Side chains at a minibinder's interface with ribosomal protein bL17

The target is bacterial large ribosomal subunit protein bL17: MRHLKAGRKLNRTASHRKAMFGNMAASLFKHERITTTLPKAKELRGVAERLITHGKKGNLNGVRSIAKVIKDKKLIHKITADIAPGYADRNGGYTRILKLGPRKGDKAEMAIIELVGRSTSVSEEPAEQ

The starting minibinder is: DEEDDDEMSEEEFDREFRAPNRQAERLIRQLERKGVPSPREVFWEIFFDILLGDDDDDDGKYTERELLRVMAKVAARLAALLAAQ

Folding the sequences together gives this model.
């Protein structure tokens, strides 16, 4: 049995977390490469690749699914009309995570997450040659 | 319907979305039958033209209510296109 508070603060917290990852996903699709902590990059990978899969559907349901996460109309368009079609021949693996190691201070494990195949990252290889 | 984050409002929106979604596919098929090249691409071009040009709504933010409103406008524009052949 639920009392009135069983509607849970977790639902509101989950909504705030969803908004945070939505903003991070928007940043990823806008810039195609971002730096964050490794745990966040791993979570964001799932979010971002799911959105690309929705964009590959090419129907209104796909757009609706993207819009639940990313509210910027221009990014919804970019995902649907530009990014997702570029992965038509691929079943997953749309993002790449590059570990950067612990940062100074709190030693948080840092990483780059980027869209595969959009542009060759010149900083992708530690030993450029 | 009680909480903003509750999935029950999702169920209500799904009900309202059903007819516009079917209409979208029906309009795409009508474009195809009339010989319009790339009918799905034509649909999406019109959809995003309306969505992005529907100024704005302040900062260009999407809402589910806007999706339904945009679909009504898409249907009207496509009906006019189909009538003109």
């Amino acid at each position: 049995m639920r009392h009135l508070k069983a509607g849970r603060k977790l639902n509101r917290t989950a909504s705030h977390r969803k908004a945070m990852f939505g903003n991070m996903a928007a940043s990823l699709f806008k810039h195609e490469r971002i730096t964050t902590t490794l745990p966040k990059a791993k979570e964001l990978r799932g979010v971002a690749e799911r959105l690309i899969t929705h964009g590959k559907k090419g129907n209104l349901n796909g757009v609706r699914s993207i819009a639940k996460v990313i509210k910027d109309k221009k990014l919804i368009h970019k995902i649907t009309a530009d990014i997702a079609p570029g992965y038509a021949d691929r079943n997953g693996g749309y993002t790449r995570i590059l570990k950067l190691g612990p940062r100074k201070g709190d030693k948080a494990e840092m990483a780059i997450i980027e869209l595969v195949g959009r542009s060759t990252s010149v900083s992708e290889e530690p030993a450029e040659q | 319907d009680e909480e903003d984050d509750d999935e029950m409002s999702e169920e209500e929106f799904d009900r309202e979305f059903r007819a516009p979604n079917r209409q979208a596919e029906r309009l795409i098929r009508q474009l195809e039958r009339k010989g319009v090249p790339s009918p799905r691409e034509v649909f999406w071009e019109i959809f995003f033209d309306i969505l992005l040009g529907d100024d704005d709504d302040d900062d260009g933010k999407y809402t589910e209510r806007e999706l339904l409103r945009v679909m009504a406008k898409v249907a009207a524009r496509l009906a006019a296109l189909l009538a003109a052949q």

Every structure and binding effect here is a computed prediction, and none has been measured.

1. Does F13V+R40I make this a better binder? No, it is predicted to be worse than the start. In helix 1, F13 lies against target R64, while in helix 2, R40 hydrogen-bonds to the backbone of target G58. Valine has less reach and isoleucine's side chain cannot hydrogen-bond, but the variant has no reliable placement, so the cause stays open.

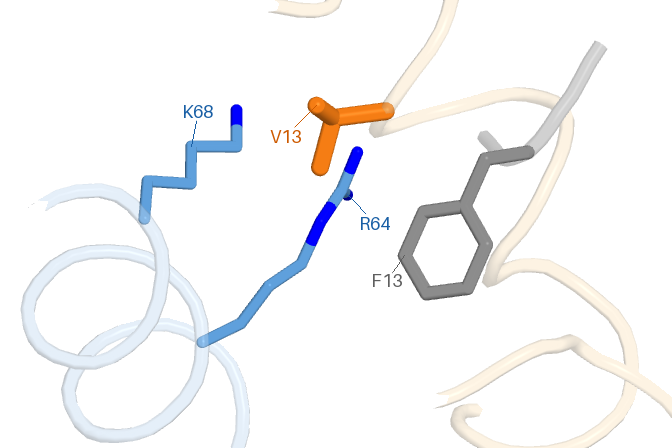
F13V near target R64 and K68, with the old side chain gray, the new one orange and target residues blue. Here and below, any dashes link polar atoms that lie close in one sampled model; a bond that most other predictions lack is treated as absent in the text.

2. Is E66K+L67M neutral for binding? No, it is predicted to be beneficial, and becomes the current lead. In helix 3, L67 touches target R64, whereas flexible M67 also reaches L60 and V63. Meanwhile, E66's salt bridge to target K73 gives way to neighboring positive charges. The wider packing may outweigh that repulsion, though neither substitution is tested alone.

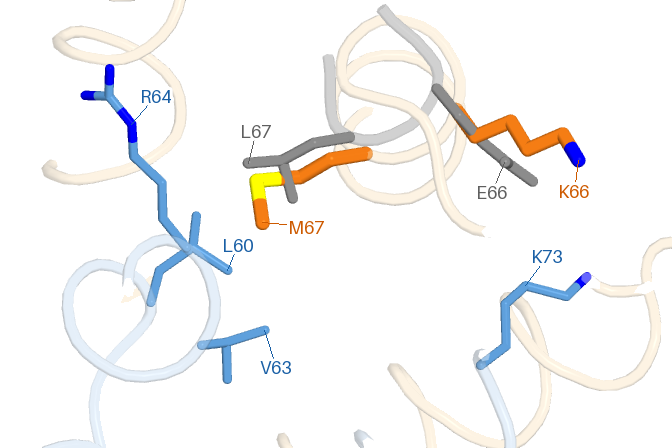
L67M and E66K beside target L60, V63, R64 and K73.

3. Does E25P+F48A+D54S gain or lose affinity? It is predicted to lose a great deal, and no dependable pose emerges. Alanine removes the helix 2 ring that covers target I76, H77 and T80. E25 and D54 only graze the target, but proline could disrupt helix 1, so packing and folding are both suspects.

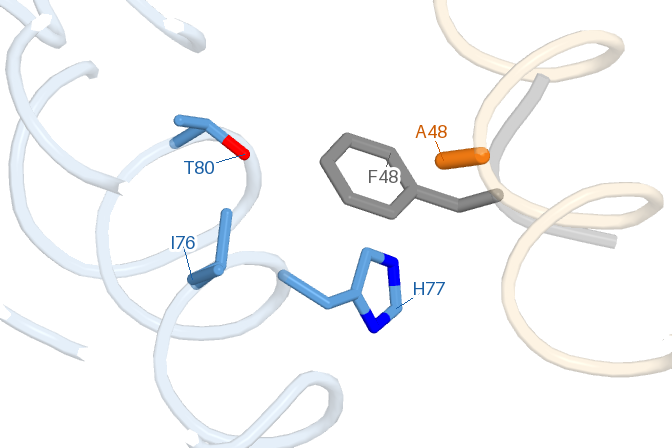
F48A beside target I76, H77 and T80.

4. In which direction does F17L+N21D+D57G shift affinity? Downward, by prediction. In helix 1, L17 keeps target L60 and R64 but misses N61, which the broader phenylalanine reaches. D21 settles against L60, loop position 57 stays out of contact, and binder R40 loses its hydrogen bond. The smaller side chain at 17 may contribute.

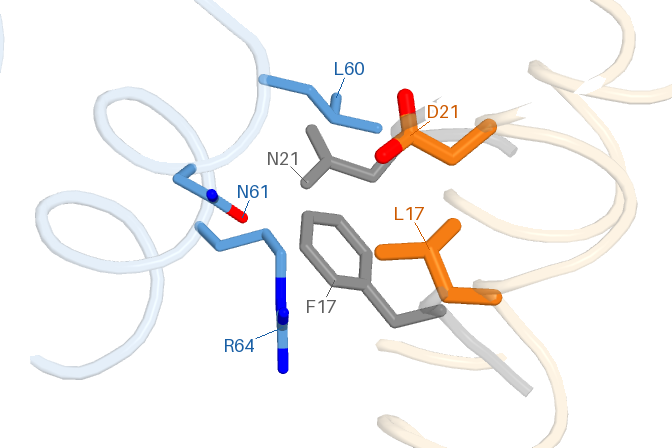
F17L and N21D beside target L60, N61 and R64.

5. Is K66M predicted to strengthen or weaken binding? To strengthen it, so it is carried forward. The lysine holds a positive charge near target K73, while methionine packs against that residue. Lysine has a long hydrocarbon stem, so a neutral partner plausibly gains contact while relieving the repulsion.

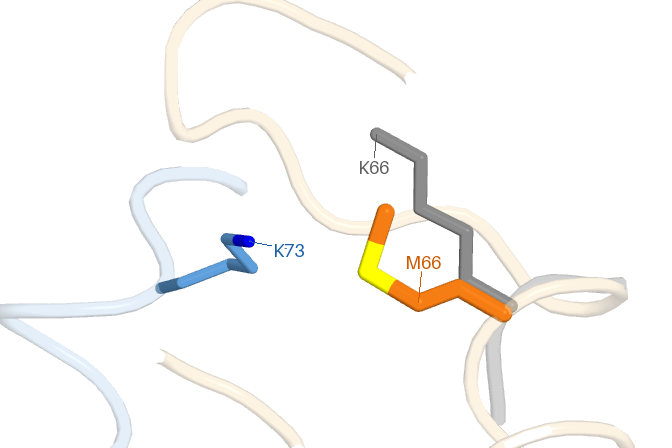
K66M beside target K73.

6. Does W44M improve the binder? Yes, in the prediction, and it joins the current lead. In helix 2, methionine keeps tryptophan's packing on target G58, N59 and L60, but gives up V63 and a hydrogen bond to G58. Binder F47 and F48 now reach V63, and F43 meets L60. The slimmer side chain apparently lets its neighbors settle closer.

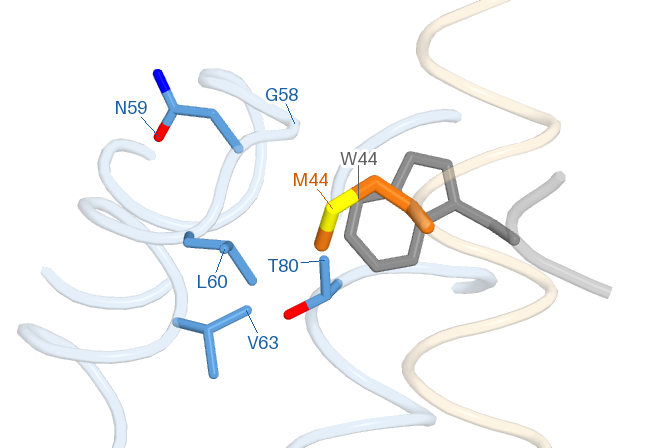
W44M among target G58, N59, L60, V63 and T80.

7. Is A24R+M44I a neutral change? No, it is predicted to be detrimental. Position 24 in helix 1 only brushes target L60 either way. Isoleucine loses methionine's contact with target G58, and binder F47 slips off V63. A shorter, branched side chain may fit poorly here, though the arginine could share responsibility.

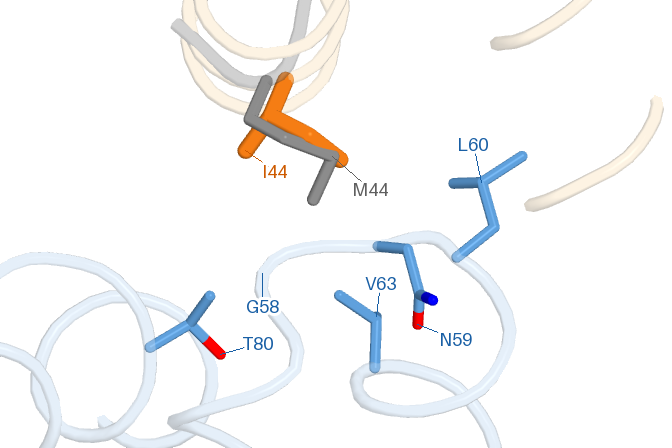
M44I among target G58, N59, L60, V63 and T80.

8. Does S38G gain or lose affinity? Neither, as predicted affinity is about unchanged, and the current lead stays. This loop position makes no lasting target contact as serine or glycine, so there is little to disturb.

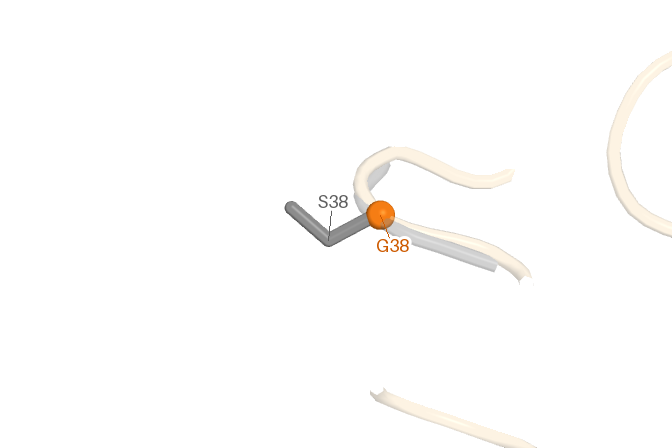
S38G, with no target residue close enough to draw.

9. Which way does D5F+F13M move affinity? It is expected to drop. Loop position 5 remains unengaged, and M13 loses the ring's contact with target R64. Binder D14 also loses its salt bridge to R64, and F17 leaves target L60 and N61. New hydrogen bonds elsewhere apparently fail to compensate, suggesting that F13 helps seat helix 1.

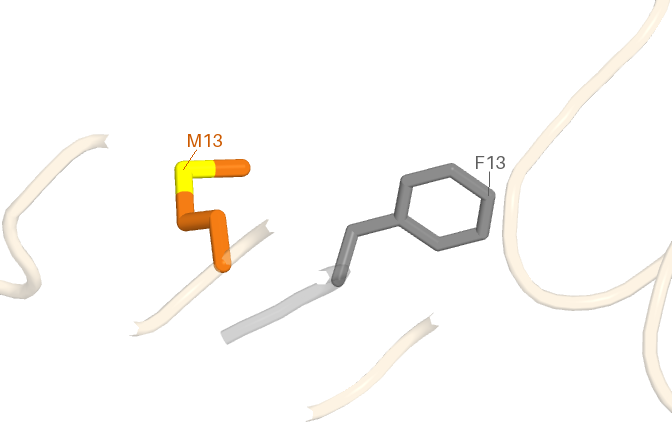
F13M, with no target residue close enough to draw.

10. Is F48M+G60R predicted to strengthen or weaken binding? To weaken it greatly. M48 keeps target I76 and H77 but loses V63 and T80. In the binder's loop, R60 lacks glycine's backbone hydrogen bond to target K73 and brings positive charge toward lysines. Either change could be costly.

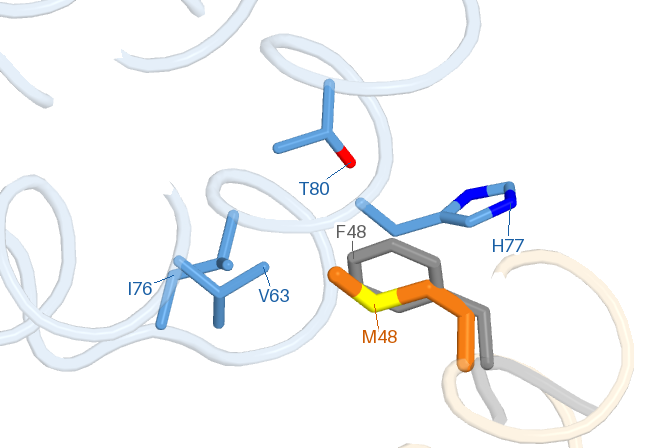
F48M beside target V63, I76, H77 and T80.

11. Does D1W+L51Y make a better binder? No, a far worse one by prediction. The terminal tryptophan, replacing an unengaged aspartate, skims target R17, and Y51 in helix 2 retains leucine's contacts with target K73. Yet the pose shifts, pulling binder F17 from target L60 and N61 and breaking binder G60's backbone bond. Added bulk may be responsible, though the local contacts do not show how.

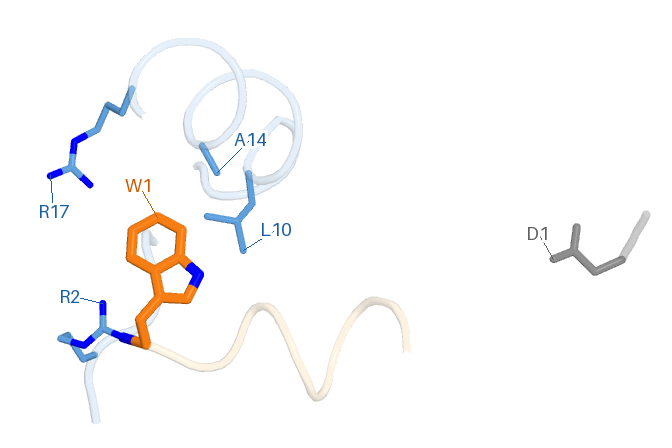
D1W near target R2, L10, A14 and R17.

12. Is P20L+R40Q+F43L neutral for binding? No, it is predicted to help, and the whole set enters the current lead. By now R40 scarcely touches the target, whereas Q40 hydrogen-bonds to the backbone of target G58 and packs on N59. L43 preserves contact with target L60. Position 20 has no steady contact, but replacing proline may stabilize helix 1. Credit cannot be divided among them.

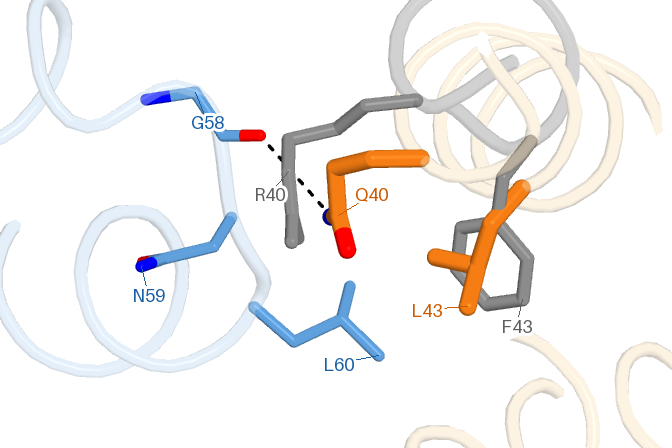
R40Q and F43L beside target G58, N59 and L60.

13. Does F48W+M66F gain or lose affinity? The prediction is a loss. W48 still covers target V63, I76, H77 and T80, and F66 still meets K73, although binder M67 leaves target R64. The larger rings may crowd the interface, but such similar contacts explain little.

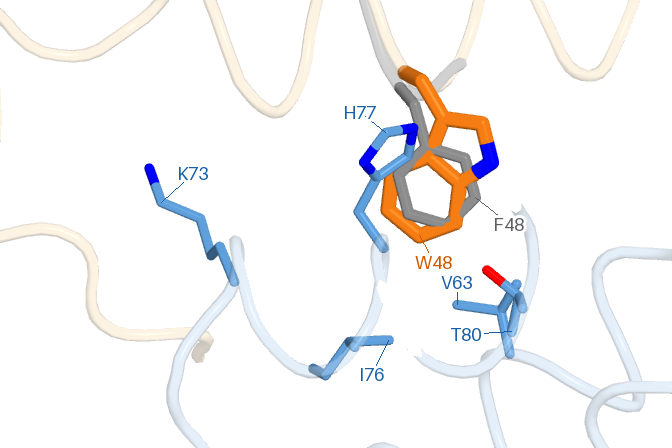
F48W among target V63, K73, I76, H77 and T80.

14. In which direction does G60D+K61Y+Y62M shift affinity? Neither, as it is predicted to stay about level, and the changes are left behind. The binder's loop keeps its backbone hydrogen bonds from position 60 to target K73 and from 62 to K71. M62 retains target I76 but loses packing on A67 and K71, while Y61 picks up K71. Backbone pairing may matter more here than side-chain identity.

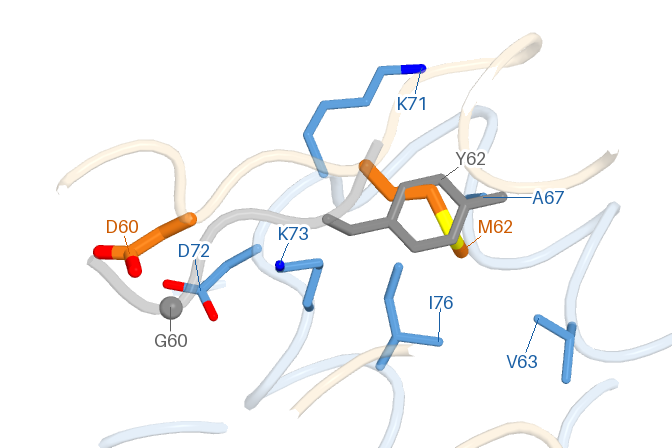
Y62M and G60D near target A67, K71, D72, K73 and I76.

15. Is F17D+K61W predicted to strengthen or weaken binding? To weaken it sharply. D17 forms a salt bridge with target R64 but abandons L60 and N61, and binder D14 loses its own bridge. W61 gains packing on target K71. The acid seems merely to relocate a salt bridge while sacrificing the ring's nonpolar surface.

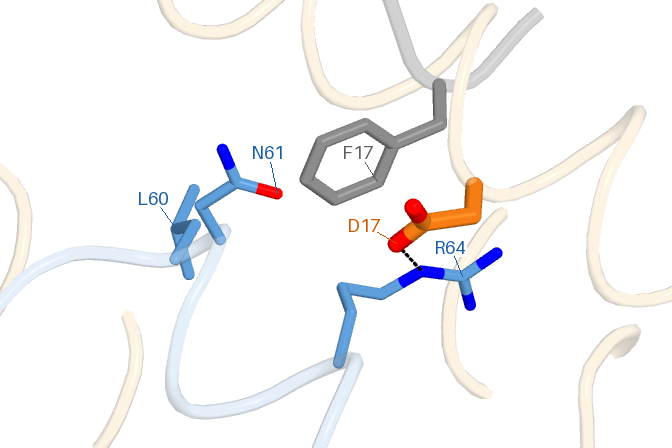
F17D beside target L60, N61 and R64.

16. Does D55S make this a better binder? No, it is predicted to be about the same, and is not kept. The loop aspartate has no steady partner and serine only grazes target K73, so little is traded.

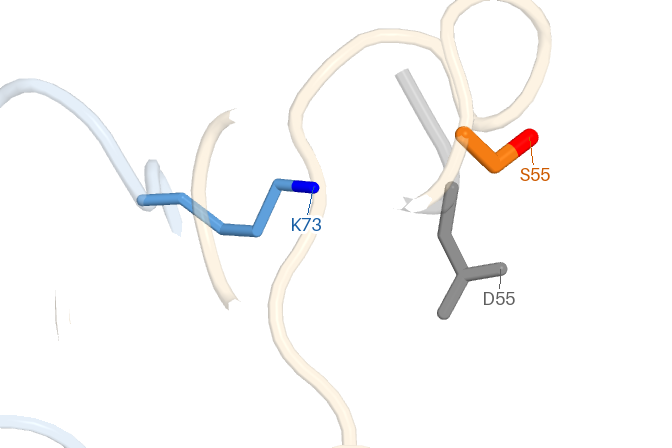
D55S near target K73.

17. Is G60S neutral for binding? Yes, essentially neutral in the prediction, so glycine stays. Serine preserves the backbone bond to target K73 and adds a hydrogen bond to D72. That addition may do little more than replace a bond to water.

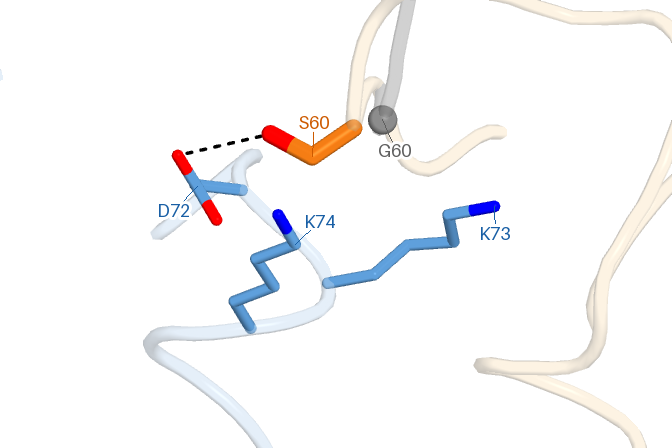
G60S beside target D72, K73 and K74.

18. Does F13M+G60A+Y62A gain or lose affinity? It is expected to lose. M13 hardly reaches target R64. Binder A60 touches target K71 but loses the backbone bond to K73, and A62 loses all of tyrosine's contacts. Both the helix and the loop loosen, so no one substitution can be blamed.

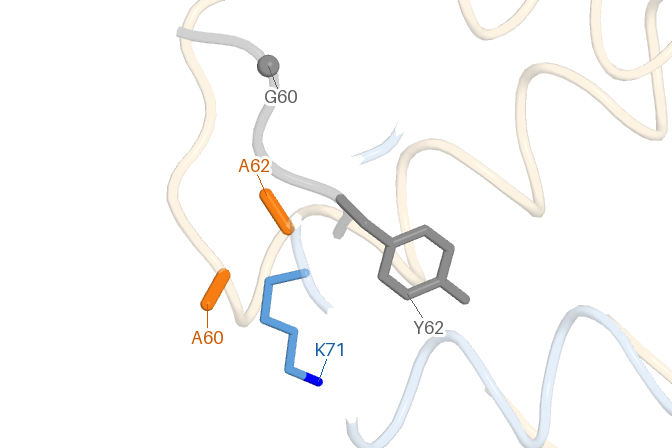
Y62A and G60A near target K71.

19. Which way does Y62I move affinity? Neither way appreciably, by prediction, and the current lead stands. Isoleucine gives up target A67 but keeps the backbone bond to K71 and packing on K71 and I76. An aromatic ring therefore seems optional here.

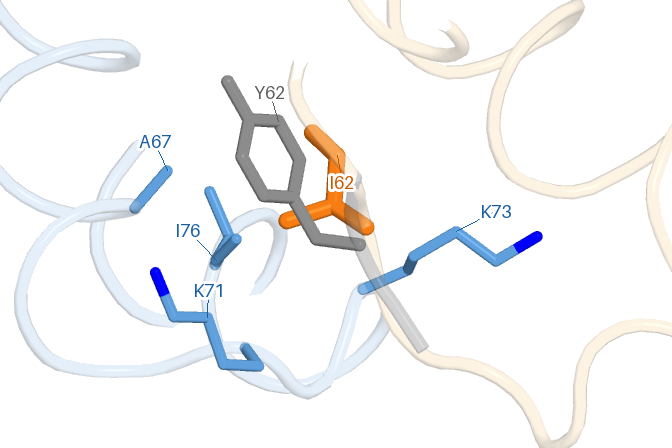
Y62I beside target A67, K71, K73 and I76.

The best design comes from step 12 and is predicted to bind far better than the start. It carries P20L+R40Q+F43L+W44M+E66M+L67M, and its sequence is: DEEDDDEMSEEEFDREFRALNRQAERLIRQLERKGVPSPQEVLMEIFFDILLGDDDDDDGKYTERMMLRVMAKVAARLAALLAAQ

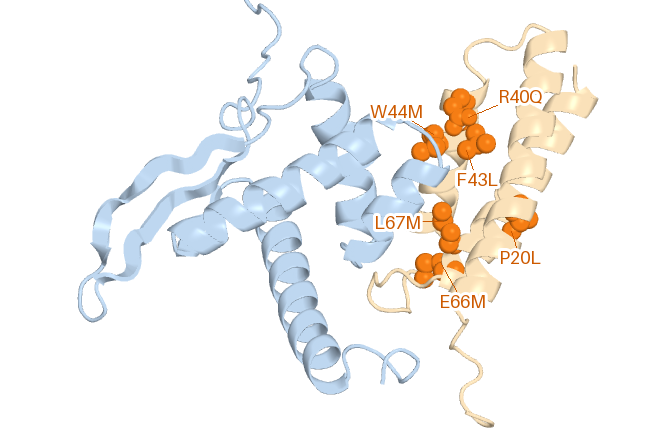
The final complex, with the target pale blue, the binder pale orange and side chains that differ from the start as orange spheres.

What does this target want? The predictions favor well-fitted nonpolar side chains over its L60, V63 and I76 and along the stems of R64 and K73. On the binder, that means F13 and F17 against target R64, with D14 supplying a salt bridge, and F48 spanning target V63, I76, H77 and T80. Every variant replacing one of these rings fares worse, though each carries other substitutions too. Binder L43, F47 and M71 cover target L60, while L51 and L52 rest on target K73.

The clearest predicted gains come from methionine, replacing tryptophan at binder position 44 and lysine at 66. M67 and the hydrogen-bonding Q40 arrive in favorable combinations. The binder's loop accepts several side chains at 60 and 62 where its backbone bonds to target K73 and K71 survive, with a sizable hydrophobic residue at 62 reaching target I76.

The predictions argue against positive charge next to target K73, trading a packed ring for a salt bridge, stripping the loop's anchor to alanine, and adding bulk where a side chain already fits.